# Changing a minibinder against a DUF86 domain-containing protein

The target is a DUF86 domain-containing protein from a Betaproteobacteria bacterium.

Target sequence: MNVEELKRRAITFEEELKAICDQSPEATAFAKYEPIVEVIRRAKAGQIVGPEQIPGMHYWHFETEILWKYEAMAEAFSRFSLLLSGLER

Starting binder sequence: SEEEKKILKIKLEKFLKFVILYYKPFIEPDWDEEQLNALAEFIKESAEYVFKDNEKIRERIEKKLDEIEEGDNKDEKLELFEEFIEELSKEVKQ

Predicted complex (target, then binder):
Amino acid sequence: MNVEELKRRAITFEEELKAICDQSPEATAFAKYEPIVEVIRRAKAGQIVGPEQIPGMHYWHFETEILWKYEAMAEAFSRFSLLLSGLER
Amino acid sequence: SEEEKKILKIKLEKFLKFVILYYKPFIEPDWDEEQLNALAEFIKESAEYVFKDNEKIRERIEKKLDEIEEGDNKDEKLELFEEFIEELSKEVKQ
């Protein structure tokens, strides 16, 4: 696991979340979704040393529009998620 | 029904955008065959969620993803991924 790159991607993702968090109720809800908040915090602290899955992401992908409405945020999320999950080495 | 067709079209649009989000432009050029197989498996898991009530579409999508995993090499798998995305795009436009 590239802990330093995951930290950099977590910082970028968090910045994009903050940029959109007040633009809609869905954006606010996603930015406050505890598994997202918690995994960002742990990644920034260097506490993620192996692949992880964020729970509940089928809902955010397929039951909301959040990850296709805000392109920069969605890109930052996918880059973070690919490294976090181990799909990207 | 017309409502069911509309719901299915929305599901197809969201699924297509999901596939594109993780395949392009966000796929690293260094991805190897095993990572492309893992991506195909990741997409199959999402297809099972999205199309749980649409068995024929789910099975067709899963078969296409199986074909990607059965590709002979990285370049063939990438070509099959591009074809998969193009086919989804055509279905969304119908």
């Amino acid at each position: 696991m590239n802990v330093e790159e995951l930290k950099r991607r977590a910082i970028t993702f968090e910045e994009e979340l903050k940029a959109i968090c007040d633009q809609s109720p869905e954006a606010t809800a996603f930015a406050k979704y505890e598994p997202i908040v918690e995994v960002i915090r742990r990644a920034k602290a260097g506490q993620i040393v192996g692949p992880e899955q964020i729970p509940g992401m089928h809902y955010w992908h397929f039951e909301t529009e959040i990850l296709w409405k805000y392109e920069a945020m969605a890109e930052a999320f996918s880059r973070f998620s690919l490294l976090l999950s181990g799909l990207e080495r | 029904s017309e409502e069911e067709k509309k719901i299915l079209k929305i599901k197809l649009e969201k699924f297509l955008k999901f596939v594109i989000l993780y395949y392009k432009p966000f796929i690293e050029p260094d991805w190897d065959e095993e990572q492309l197989n893992a991506l195909a498996e990741f997409i199959k898991e999402s297809a099972e969620y999205v199309f749980k009530d649409n068995e024929k579409i789910r099975e067709r999508i899963e078969k296409k993803l199986d074909e990607i995993e059965e590709g002979d090499n990285k370049d063939e798998k990438l070509e099959l991924f591009e074809e998969f995305i193009e086919e989804l795009s055509k279905e969304v436009k119908q």

Every structure and outcome here comes from computation, not from measurement.

## Step 1: K17W, E28Y, A38L

All told, the K17W, E28Y, A38L variant is predicted to bind much like the starting design, which remains the template, the best design so far. Tryptophan at 17 rests against target W68, as lysine does. Y28 removes a negative charge near target E88 but finds no lasting contact, and position 38 still only grazes target L87.

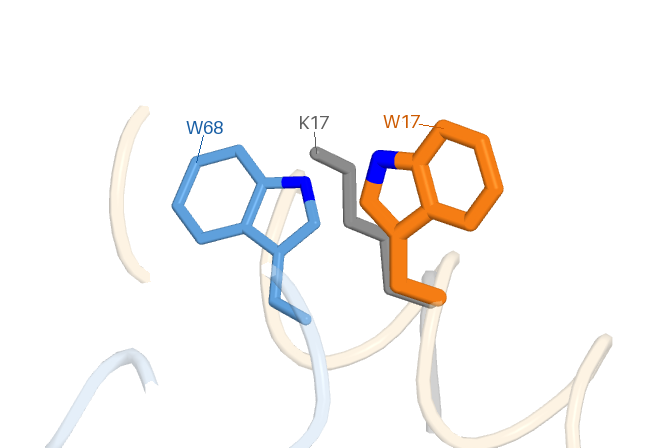
K17W beside target W68, with the old side chain gray, the new one orange and the target blue. Only one of the repeated predictions is pictured each time, with dashes for its possible hydrogen bonds; the discussion ignores those that don't recur across predictions.

## Step 2: K14E, F18M, Y22P

K14E, F18M and Y22P make what is expected to be a far worse binder. In the template, K14 hydrogen-bonds to the backbone of target F62, F18 lies against target H61 and F62, and Y22 hydrogen-bonds to that histidine. The variant cannot be placed reliably. Proline may distort the first helix, but any of the three changes could contribute.

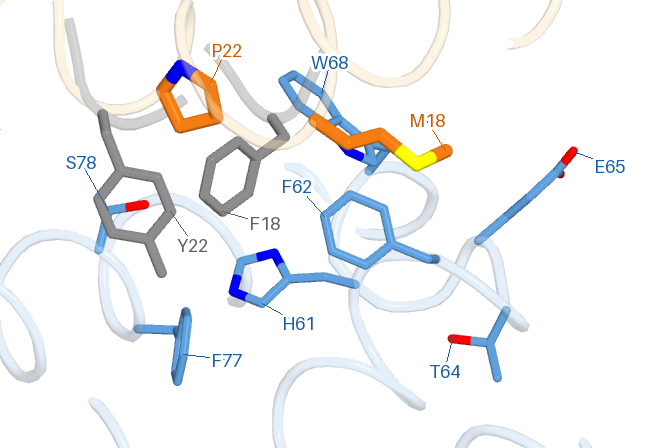
Y22P and F18M with target H61, F62, W68 and S78.

## Step 3: F15V, V50F

Compared with the template, F15V and V50F produce much looser predicted binding. Position 15 loses its light touch on target F62, F50 meets that ring as valine does, and binder L21 gains target L67. These modest shifts hardly explain the loss. Phenylalanine may crowd position 50, or valine may support the first helix poorly.

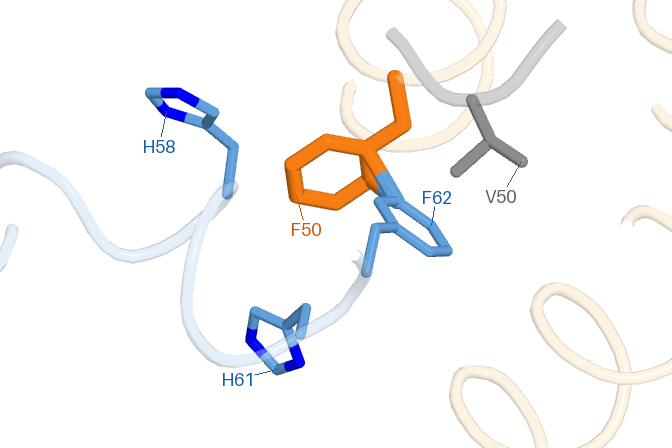
V50F with target H58, H61 and F62.

## Step 4: I27K, S46G

With I27K and S46G, predicted affinity rises, and this variant becomes the template. Position 27 has no stable target contact before or after. S46, in the second helix, presses on target F62, whereas glycine only brushes target H58 and F62. Removing the side chain may give those rings room, though neither change is tested alone.

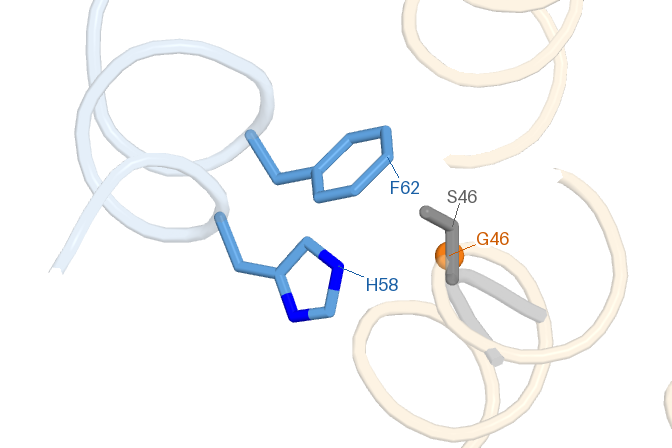
S46G with target H58 and F62.

## Step 5: F18K, E34R, Q35F

F18K, E34R and Q35F bring a large loss in computed affinity. No dependable bound arrangement emerges, so the old contacts are the only guide. Lysine puts a charge where F18 meets target H61 and F62. Arginine reverses the charge that pairs with target R89, and a phenylalanine side chain cannot replace Q35's hydrogen bond to the target L87 backbone.

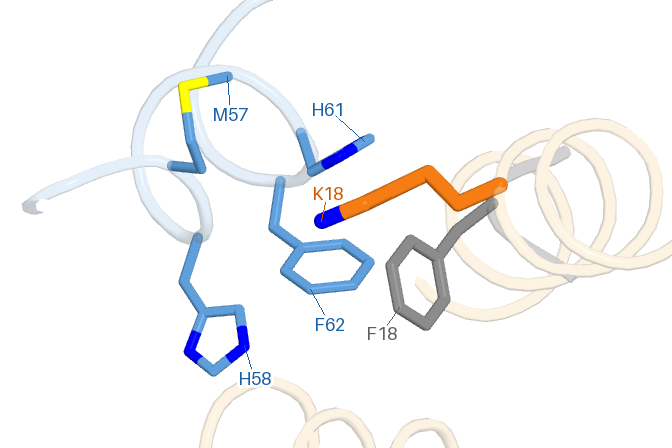
F18K laid onto the template's pose, with target M57, H58, H61 and F62.

## Step 6: K17R, E45D

Overall, the K17R, E45D variant is predicted to bind about as well as the template. Arginine keeps position 17 against target W68, and D45 turns a faint contact with target H58 into a hydrogen bond. That bond may merely replace ones both groups could make with water.

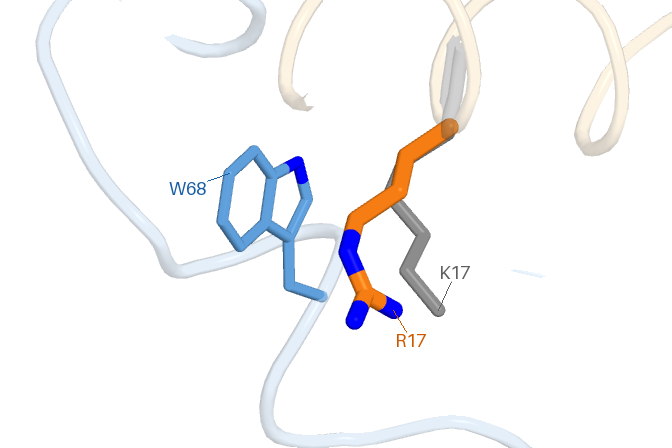
K17R beside target W68.

## Step 7: E13R, F26L, E34K

E13R, F26L and E34K are predicted to be roughly neutral together. R13 reaches target W68, while L26 lets go of target L82 and K34 gives up the salt bridge to target R89. The gain may offset the losses, or all three contacts may matter little.

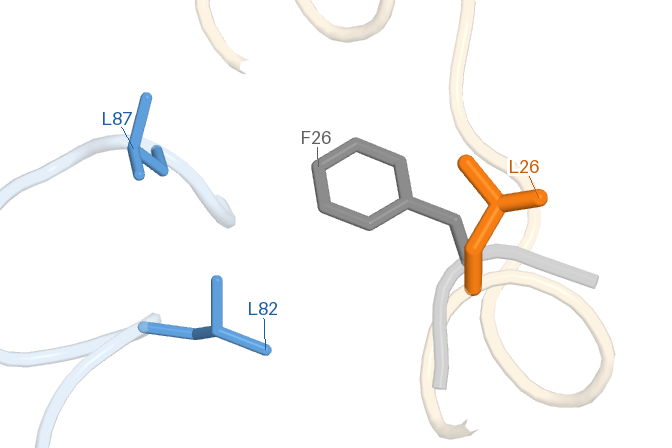
F26L with target L82 and L87.

## Step 8: Y22M, F26Y, E34Q

Set against the template, Y22M, F26Y and E34Q give about equivalent modelled binding. M22 keeps only target L82, losing the hydrogen bond to target H61, and Q34 loses target R89. Meanwhile Y26 adds packing and a backbone hydrogen bond at target L87, and binder F18 and L21 reach target W68. These additions plausibly compensate.

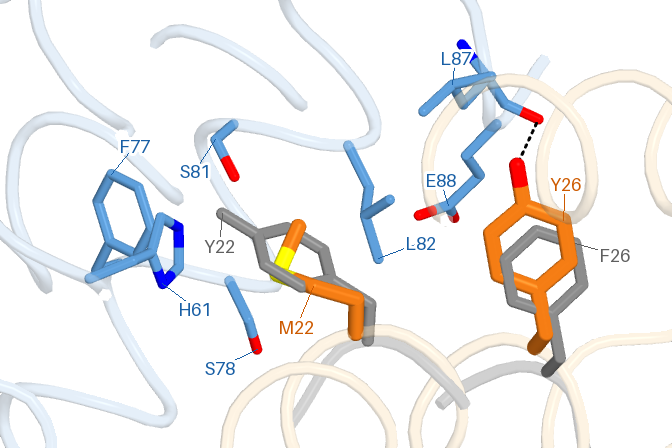
Y22M and F26Y with target H61, S78, L82 and L87.

## Step 9: F15Y, V50I

With F15Y and V50I, predicted affinity roughly matches the template's. Y15 sits more fully against target F62, and I50 keeps valine's contact with it. Unlike step 3, this pair leaves position 15 aromatic and position 50 aliphatic, which may be why it is tolerated.

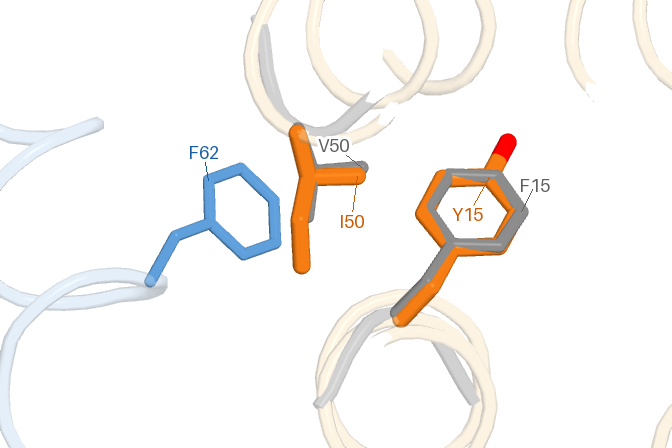
V50I and F15Y around target F62.

## Step 10: E13W, L21W, L39F

The E13W, L21W, L39F variant shows a steep loss in predicted affinity. L21 rests on the small target residues A74 and S78. Tryptophan also reaches target H61, L67, W68 and F77, hydrogen-bonding to the L67 backbone. F39 leans on target L87, W13 finds no steady partner, and binder F26 loses target L82. Despite the added contacts, the bulk may wedge the surfaces out of register.

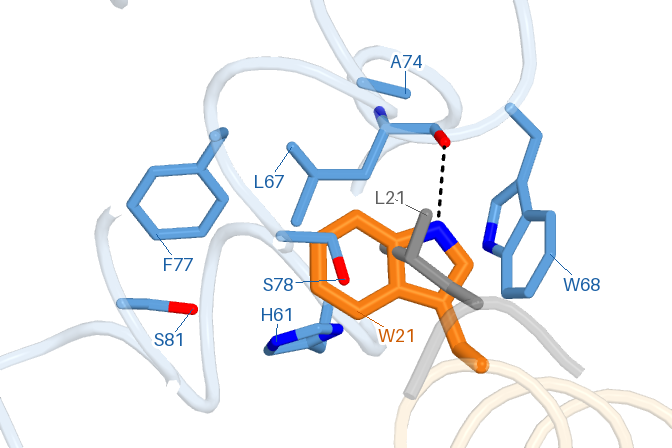
L21W among target H61, L67, W68, A74, F77 and S78.

## Step 11: L39V, E45Y, Y49L

Taken together, L39V, E45Y and Y49L are predicted to weaken binding. Y49 spans target H58, F62 and E63 and hydrogen-bonds to the glutamate, while leucine, lacking ring and hydroxyl, keeps only F62. Positions 39 and 45 make little contact either way. Binder K14 also loses its packing against target F62, and Q35 its bond to target L87, so the cost may be distributed.

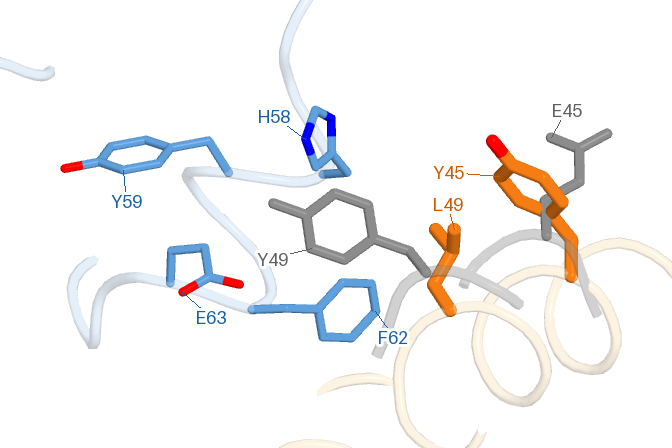
Y49L and E45Y with target H58, Y59, F62 and E63.

## Step 12: F15L, F18H

F15L with F18H is expected to make a worse binder. L15 still only skims target F62. H18 keeps both target H61 and F62 and even adds a hydrogen bond to H61. Burying a more polar ring may cost more than that bond returns, although losing the ring at 15 could also matter.

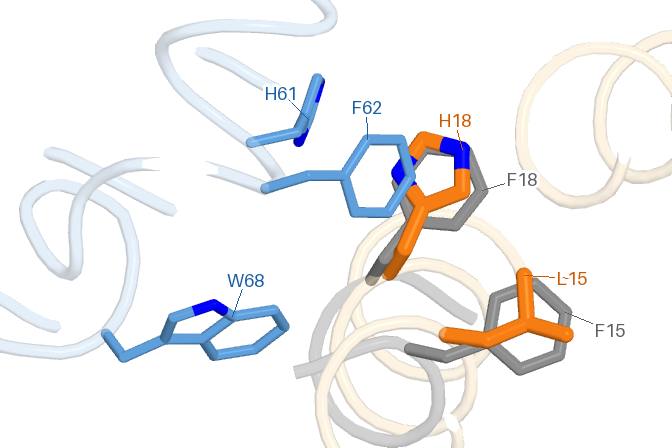
F18H and F15L with target H61, F62 and W68.

## Step 13: Y22R, F26Y

Relative to the template, Y22R and F26Y produce far looser predicted binding. R22 trades tyrosine's contacts with target H61, S78 and L82 for a hydrogen bond to target S81. Y26 stays on target L82, but binder W31 loses it, and binder K14 gains a salt bridge to target E65. Since F26Y is tolerated in step 8, the likelier cause is arginine's charge in a partly nonpolar patch.

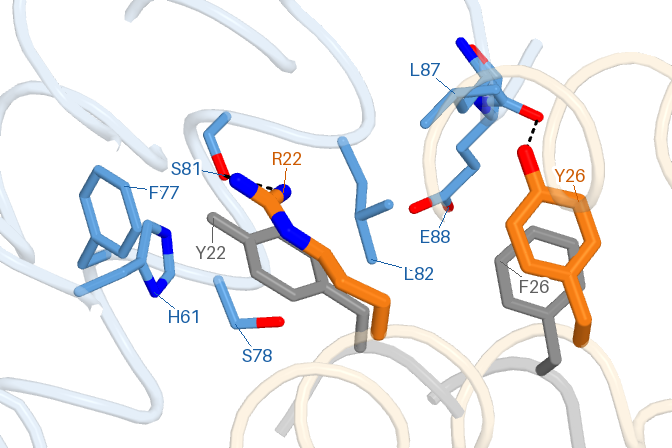
Y22R and F26Y with target H61, S78, S81 and L82.

## Step 14: Y22E, F42L, E45D

With Y22E, F42L and E45D, computed affinity falls below the template's. E22 scarcely reaches target H61, S78 and L82, and L42 retains only a trace of phenylalanine's contact with target L87. Position 45 stays marginal at target H58. Thinner packing is a reasonable explanation, and neither sign of charge appears to suit position 22.

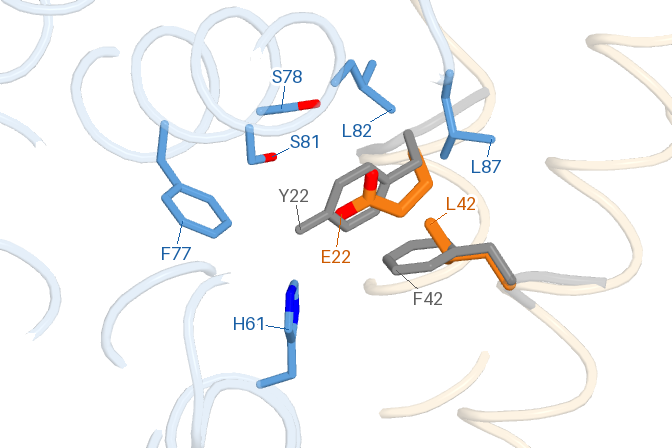
Y22E and F42L with target H61, S78, L82 and L87.

## Step 15: K17R, F26L, A38G

K17R, F26L and A38G yield a gain in predicted affinity, and all three enter the template. R17 lies against target W68 and adds a salt bridge to target E65. L26 releases target L82, while position 38 still just brushes target L87. The bridge may help, but K17R and F26L each appear in a neutral step (6 and 7), so A38G or the combination could be responsible.

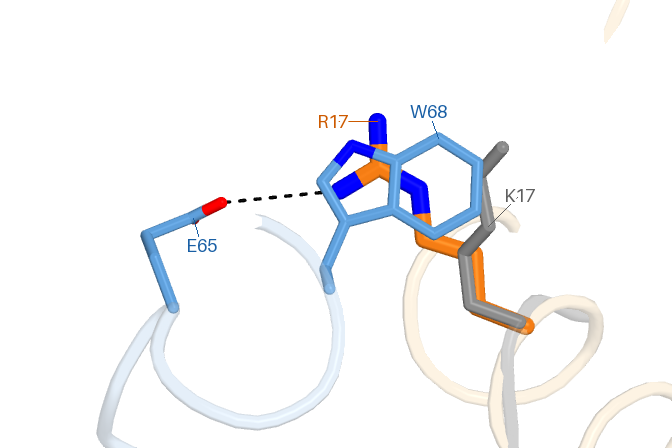
K17R with target E65 and W68.

## Step 16: F18M, Y22F, D32M

On balance, the F18M, Y22F, D32M variant is predicted to bind more weakly than the new template. M18 retains target H61 and F62. F22 adds target F77 but has no hydroxyl to bond with H61, and M32 forfeits the salt bridge to target R89. Binder L21 also loses a backbone hydrogen bond to target S78, and Y49 its packing against target E63. The missing polar contacts may contribute, as may the missing ring at 18.

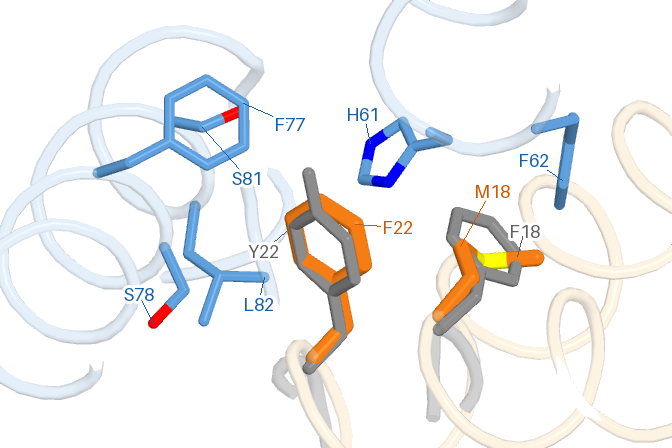
Y22F and F18M with target H61, F62, F77, S78 and L82.

## Step 17: F18A, F51L

F18A with F51L is modelled as a much worse binder. Alanine still touches target H61 and F62, but a methyl group covers far less than a ring. Binder Y22 loses target S78, Y49 its packing against target E63, and K24 a salt bridge to target E75, suggesting a wider shift. Position 51 has no lasting target contact, though it could affect the fold.

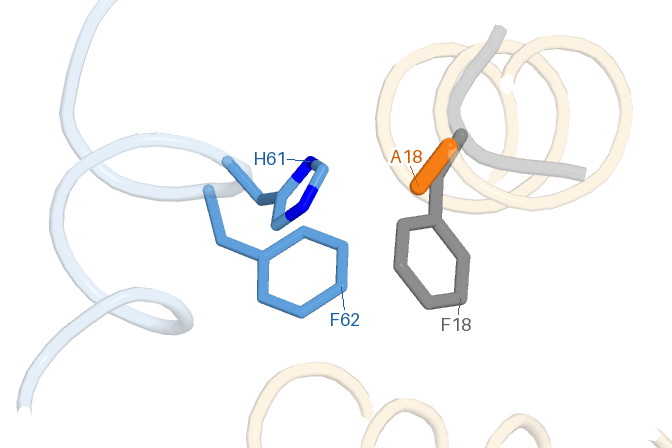
F18A with target H61 and F62.

## Step 18: F15L, F18A, N54F

Compared with the template, F15L, F18A and N54F give much weaker predicted binding. A18 keeps target F62 but loses H61, while positions 15 and 54 still make little or no contact. Binder L21 gains target L67 and F77, Q35 settles against target L87, and K24 again loses target E75. The change shared with step 17, F18A, is the leading suspect.

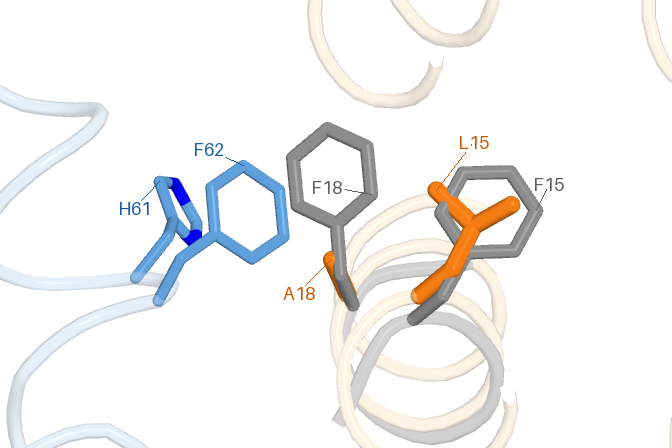
F18A and F15L with target H61 and F62.

## Step 19: I7Q, Q35S, V50A

With I7Q, Q35S and V50A, predicted affinity stays about level, and the template is kept. S35 preserves the hydrogen bond to the target L87 backbone, A50 still meets target F62, and position 7 has no steady partner. Binder E34 takes over Q35's packing against target R89 and F15 closes on target F62, perhaps making up for the smaller side chains. Binder K24 loses its bridge to target E75, so that pairing seems dispensable.

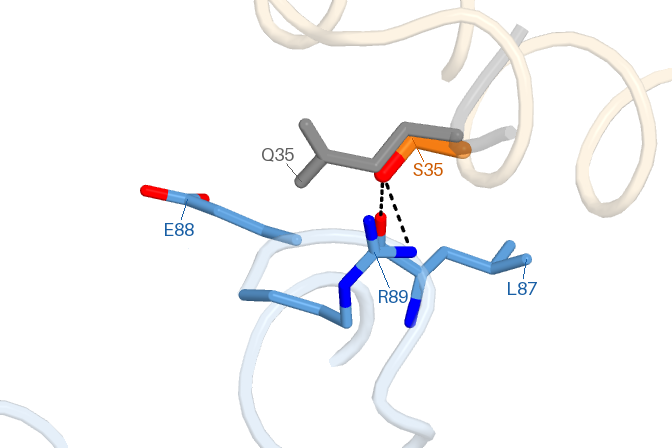
Q35S with target L87, E88 and R89.

## The resulting design

The best design comes from step 15. It carries K17R, F26L, I27K, A38G and S46G, and is predicted to bind better than the start, with a confidently modelled interface.

Final binder sequence: SEEEKKILKIKLEKFLRFVILYYKPLKEPDWDEEQLNGLAEFIKEGAEYVFKDNEKIRERIEKKLDEIEEGDNKDEKLELFEEFIEELSKEVKQ

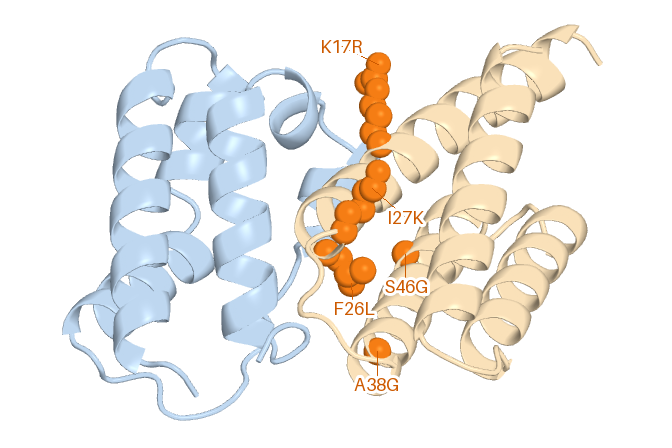
The whole complex, with the target pale blue, the binder pale orange and side chains that differ from the start as orange spheres.

## What this target wants from a binder

The predictions favor a close, largely nonpolar fit around target H61 and F62, supplied by binder K14, F18, Y49 and V50. Phenylalanine at 18 has the most consistent support: every variant replacing it fares worse, although it is never changed alone. Tyrosine appears to suit 22 and 49 by combining packing with hydrogen bonds to target H61 and E63, respectively. Methionine at 22 is tolerated alongside F26Y and E34Q. Nearby, the favored designs have an aromatic ring at 15, leucine at 21, glycine at 46 and an aliphatic side chain at 50.

Around this center, the best model places binder R17 against target W68 and E65. Binder W31 and F42 cover target L87, Q35 hydrogen-bonds to its backbone, and D32 and E34 pair with target R89, though E34 seems replaceable.

The predictions disfavor variants with a charge or proline at 22, a small or polar residue at 18, or a bulky ring at 21 or 50. Extra contacts alone do not ensure better predicted binding, so preserve the fit of the central side chains first.